A lone tryptophan sits in a loop at the edge of this site, beside strands that mix greasy side chains with acidic ones. The target is a bacterial rhodanese-related sulfurtransferase, and the binder was a 63-residue minibinder with two helices.

Target sequence: MDELQRLQHWYRKQCNEDWEHTFGVTIETLDNPGWHVSIDLIETELEQKPFASISHGDSEDDADWIICTVEKSQFVASGGAGNLTELLGVFLSWAEA

Starting binder: SKKRRMSILRAIADINQQEREFLEEARRAAKENGDIEDYYEFAKEVKASFRALVKELLRRLKS

Here is the predicted structure of the unmutated complex.
């Protein structure tokens, strides 16, 4: 399964006719350019799961960058324009472990 | 830089938590009173306002 199919599977497991009306997944573009991903963890099995923050891309001129963390019951991540799949993969590998 | 990017991500998470706390009482009350459809319409407008704050922080990720 590719990352998009795995994300859809995870999202469907959270949907219970309630959670999805307040919480969810946001994926959007940055104008610098890049991607931002935000995933609500509250009222899911991941809410208390430890996460070790992940980053790469050392300089501001490096188009190949990511940063991922979990804060306040939310997965929040951003990365360069080519890195959406990597951002999702970080979340999914953590969520599925 | 990593520190600047992390600080912005933490600020976004804080805004999303404030949105959640603002909606929590209304969501709970709506479930108890059976007014859940009114809550969903209210929540859409609240979320749009908090989304605008998050978008401003996202613009700061450009460097």

Every structure and binding outcome here is a prediction from a modeled interface, not a measurement. Each variant was built on the best design so far, called the parent.

## Variant 1

With K2R, L9Y and R27N, the binder was predicted to rank far below the parent. No reliable pose emerged. In the parent, L9 nestled against target I67, T69, V76 and A77, while R27 paired with target D18 and E43. Tyrosine may have crowded the first patch, and asparagine lacked the charge for the second.

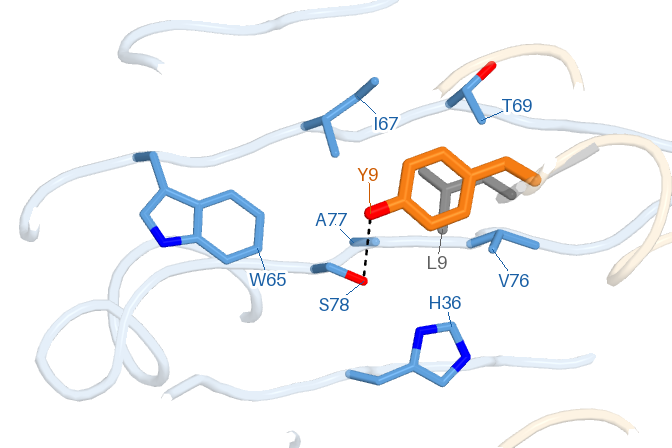
L9Y near target I67, T69, V76 and A77, with the old side chain gray, the new one orange and target residues blue. These views use one predicted model apiece and draw its polar contacts as dashes; the text goes by what most predictions agree on, which may be fewer bonds.

## Variant 2

R5H and L58N hurt predicted binding. R5 had rested on target W65 and I67, whereas histidine hydrogen-bonded to target S59. L58 had covered target E28, L30 and H36, but asparagine only grazed that area. Both helices gave up nonpolar contact, a likely cost.

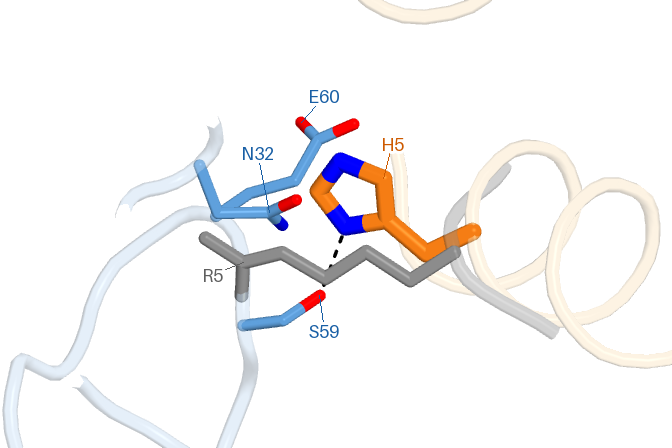
R5H near target N32, S59 and E60, with the old binder laid onto the new pose.

## Variant 3

Under R10K and Q17F, modeled binding improved. K10 still leaned on target E71, though without the salt bridge, and F17 lay against target K72 as glutamine had. A ring may cover that lysine's hydrocarbon stem better. Elsewhere, binder A13 reached target V76, L23 reached target T22, and R20 paired with target D40. Both replacements were carried forward.

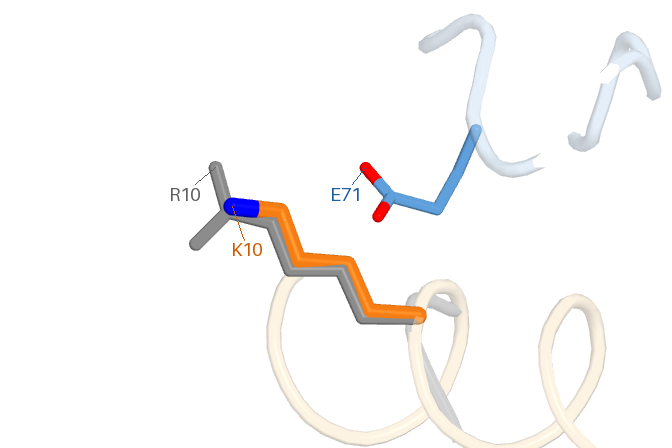
R10K beside target E71.

## Variant 4

For A13K, L58V and L61F, the prediction was a large drop in binding. K13 gained a salt bridge to target E71, but V58 retained only target L30, and F61 lost leucine's hold on target L30 and N32. The new charge pair apparently could not make up for the lost packing.

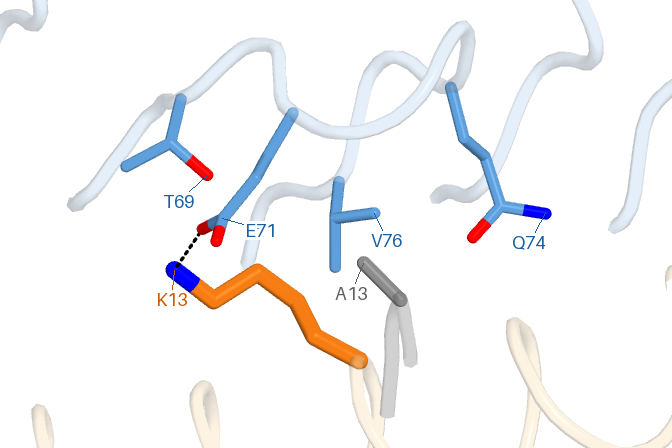
A13K near target T69, E71, Q74 and V76.

## Variant 5

The model estimated that K2R, E24D and L58I sharply diminished binding. R2 kept a salt bridge to target D58. D24 lost contact with target F23 yet stayed near the like charge of target E43. I58 reached only target L30, suggesting that leucine's shape mattered as well as its greasiness.

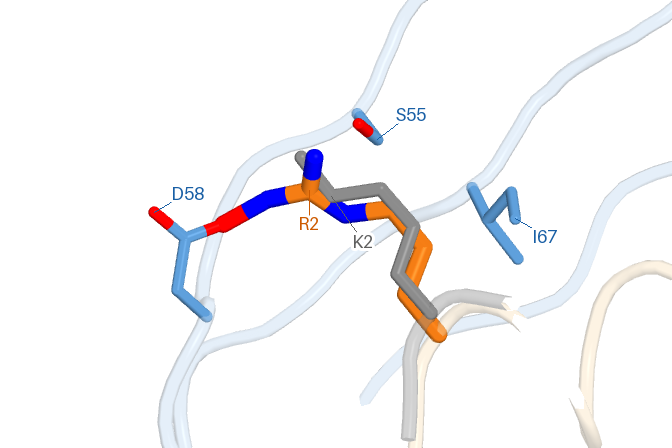
K2R near target S55, D58 and I67.

## Variant 6

L9R, N16P and F17H were predicted to weaken binding greatly. The complex had no dependable pose to inspect. Arginine brought charge to the largely nonpolar seat of L9, while proline removed the side chain that hydrogen-bonded to target Q74 and may have bent the first helix.

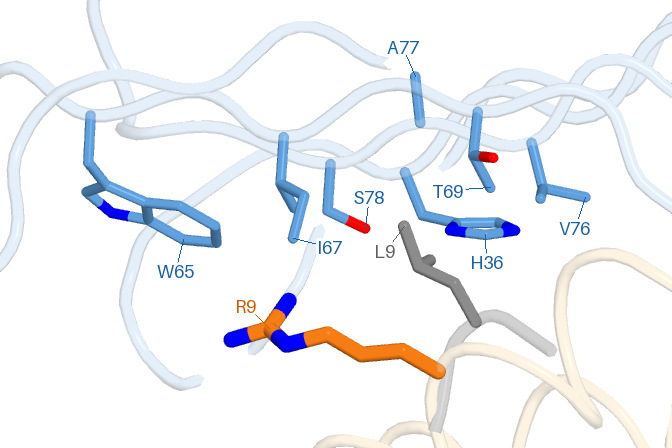
L9R near target I67, T69, V76 and A77, with the variant laid onto the earlier design's pose.

## Variant 7

With L9D and L23G, the binder likely ranked far below the parent. Again, its placement was uncertain. Aspartate was a poor chemical match for target I67 and V76, and glycine, which tends to loosen helices, removed the side chain touching target T22.

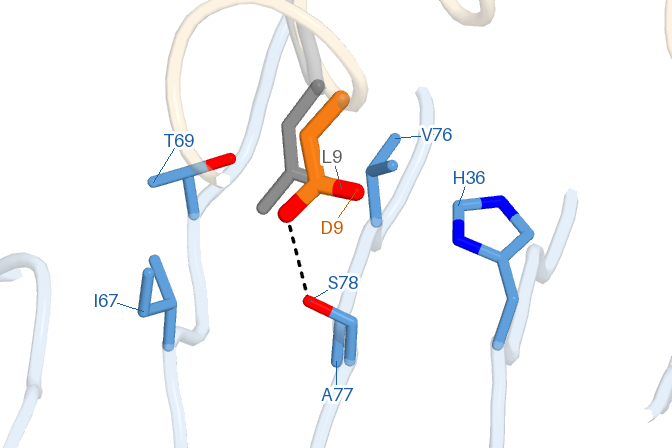
L9D near target H36, I67, V76 and S78.

## Variant 8

M6K and L58V badly hurt computed binding. Methionine had spanned target I67 and T69, but lysine kept only I67. Valine scarcely reached target L30, and binder L9 also slipped off target T69. Both helices appeared to sit less snugly against the strands.

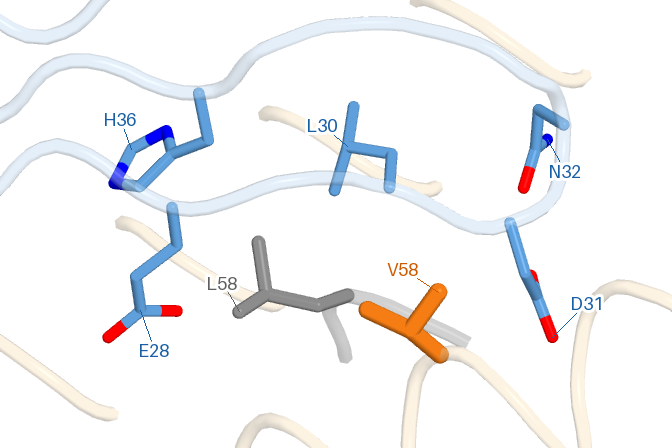
L58V near target E28, L30 and H36.

## Variant 9

With R20N and E24M, predicted binding improved. N20 traded arginine's salt bridge to target D40 for a hydrogen bond, while still touching target F23 and I42. M24 lay against those same two hydrophobic residues and removed a negative charge near target E43. More packing with less repulsion was a plausible explanation, and both replacements joined the parent.

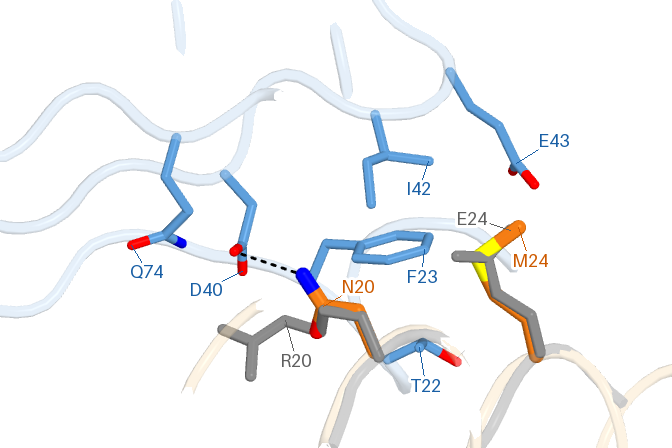
R20N and E24M near target F23, D40, I42 and E43.

## Variant 10

The forecast for L9D and K62I was a decrease in binding. This time aspartate found hydrogen bonds to target H36 and S78, but of leucine's four partners it kept only V76. I62 added contact with target L30. Neither gain seemed to repay the lost packing at position 9.

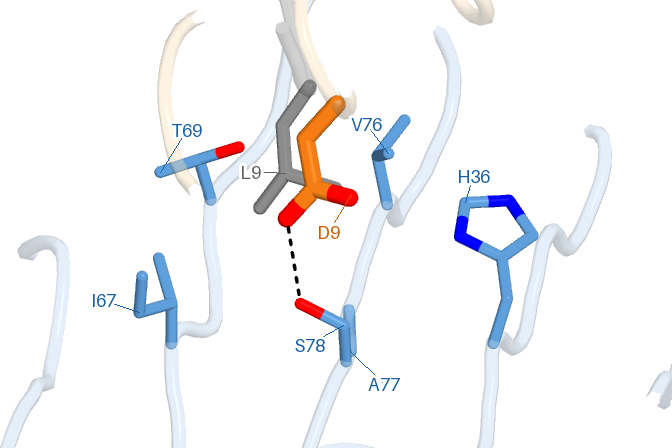
L9D near target H36, V76 and S78.

## Variant 11

By the model's estimate, F17Y and Y39R diminished binding. Y17 stayed on target K72, and R39 kept the hydrogen bond to target T22 while adding a salt bridge to target D18. However, binder K47 let go of target T22, and N20 left target I42. Those nearby losses may have outweighed the new bond.

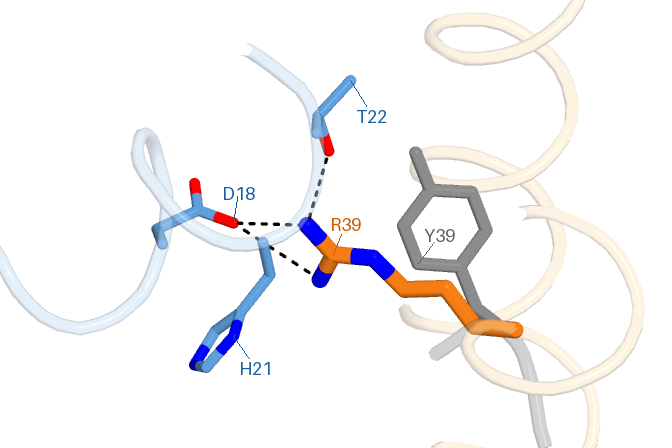
Y39R near target D18, H21 and T22.

## Variant 12

F17I, K55R and L58F were expected to weaken binding greatly. I17 still met target K72, and R55, like the lysine, only brushed target E28. The clearest change was at F58, which made no lasting contact where leucine had touched three target residues. The ring probably did not fit.

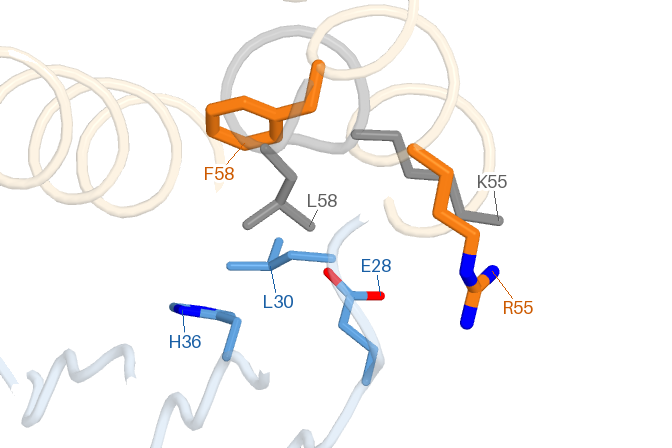
L58F and K55R near target E28, L30 and H36.

## Variant 13

With K2A and I12V, the binder likely ranked alongside the parent. Alanine lost lysine's hydrogen bond to target S55 but made one through its backbone to target D58. Valine only skimmed target H36, where isoleucine had packed. Neither longer side chain looked essential, though the parent stayed unchanged.

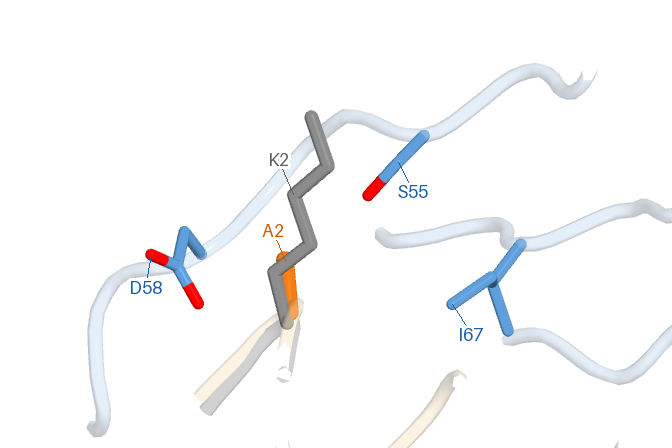
K2A near target S55, D58 and I67.

## Variant 14

R5Q, Y40K and K62R neither helped nor hurt predicted binding. Q5 left target W65 and I67 for a hydrogen bond to target S59. K40 stayed on target H21 but lost tyrosine's bond to the backbone of target E17. R62 added a salt bridge to target D31, so gains and losses may have canceled.

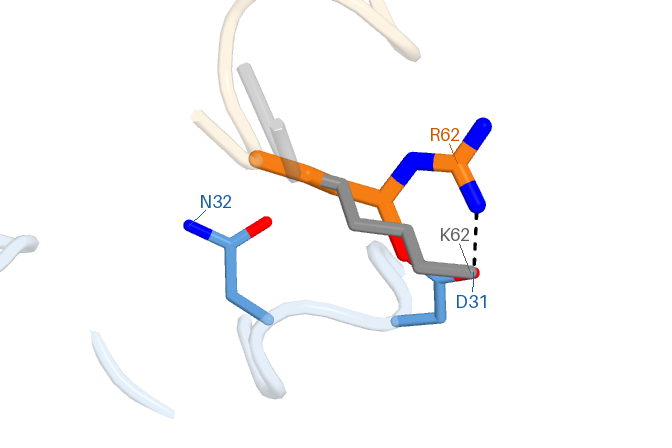
K62R beside target D31 and N32.

## Variant 15

Under I12M and L58Q, modeled binding was impaired. M12 preserved the contact with target H36. Q58 hydrogen-bonded to target E28 but no longer covered target L30 and H36, making it the likelier cause.

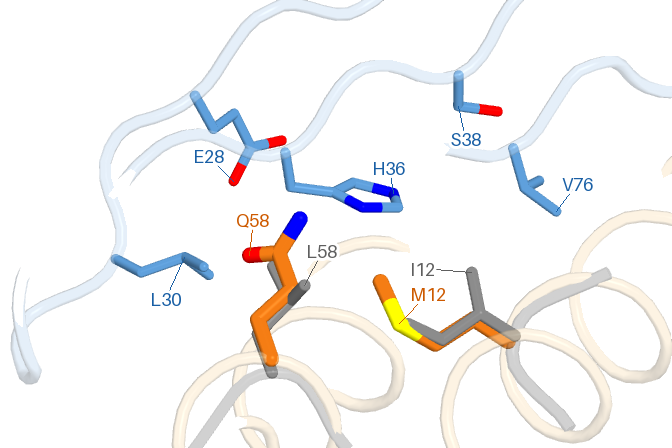
L58Q and I12M near target E28, L30, H36 and S38.

## Variant 16

For D14Q and Y40T, the prediction was essentially no change in binding. Q14 gave up the salt bridge to target K72. T40 lost the bond to the backbone of target E17 and hardly reached target H21. These contacts apparently contributed little.

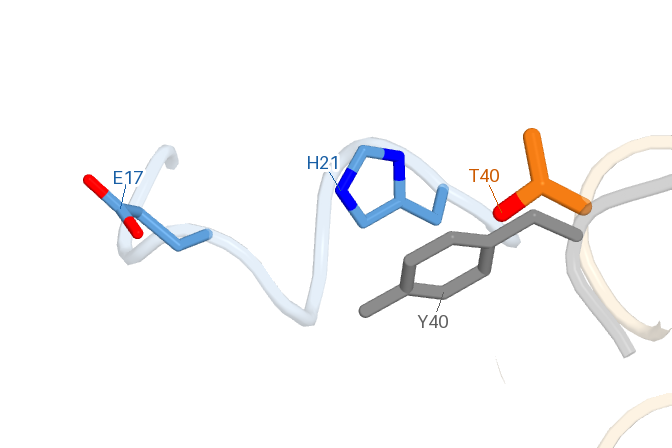
Y40T near target E17 and H21.

## Variant 17

The model estimated that R4K, E19R and K62R boosted binding. Position 4 made no lasting target contact before or after. R19 formed a salt bridge to target D40, which glutamate had not engaged, and R62 paired with target D31. Positive charge plausibly suited both acidic spots, although K62R had also appeared in the neutral variant 14. All three replacements were kept.

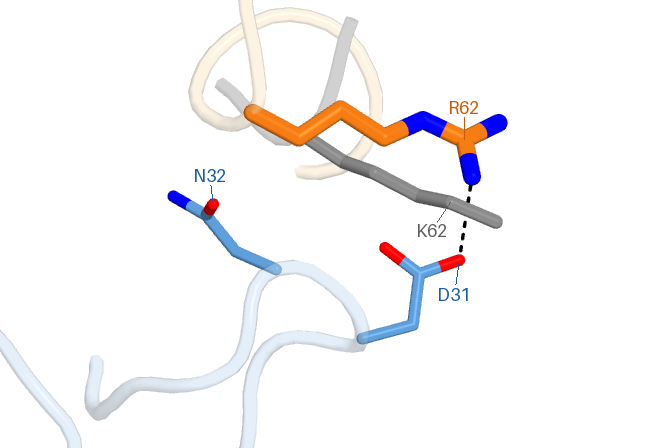
K62R next to target D31 and N32.

## Variant 18

K2A, K3A and S63Q left predicted binding about as it was. A2 touched target D58 in place of lysine's backbone hydrogen bond, position 3 stayed clear of the target, and Q63 grazed target E60 as serine had. The binder's ends seemed tolerant, and the parent was retained.

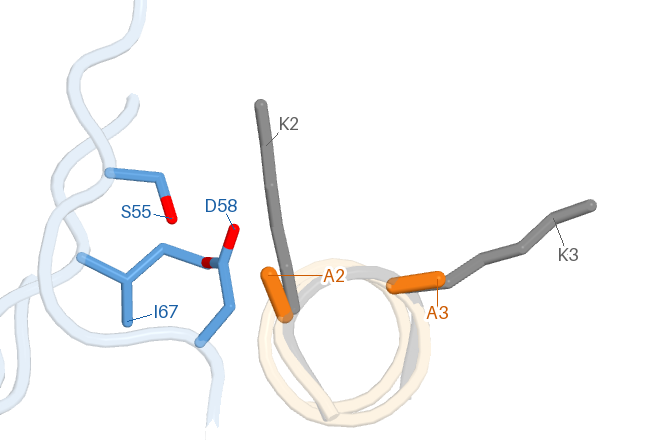
K2A and K3A, with target S55, D58 and I67.

## What the target wants

The best design was variant 17, carrying R4K, R10K, Q17F, E19R, R20N, E24M and K62R. It had a confidently modeled interface and was predicted to bind far better than the start.

Final binder: SKKKRMSILKAIADINFQRNEFLMEARRAAKENGDIEDYYEFAKEVKASFRALVKELLRRLRS

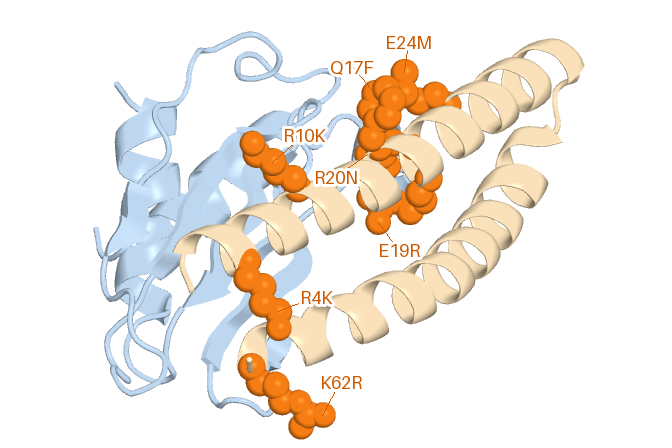
The final complex, with the target pale blue, the binder pale orange and side chains that differ from the start as orange spheres.

The predictions favored two leucines against the target's strands: binder L9 on target I67, T69, V76 and A77, and binder L58 on target L30 and H36. Every variant that replaced either fared worse, though always with other replacements present. Binder M6, a small A13 and L61 supported this packing.

Beyond that core, the favored design put F17 against target K72, and neutral N20 and hydrophobic M24 against the patch formed by target F23 and I42. Binder Y39 and K47 hydrogen-bonded to target T22. Positive side chains met the target's acids: R19 at D40, R27 at D18 and E43, and R62 at D31. Binder positions 2, 3, 12, 14, 40 and 63 looked more forgiving.

The predictions argued against polar, charged or aromatic replacements for either central leucine, against valine or isoleucine at binder position 58, and probably against an acid beside target E43. New hydrogen bonds and salt bridges did not rescue variants that lost the packing at binder positions 9 or 58.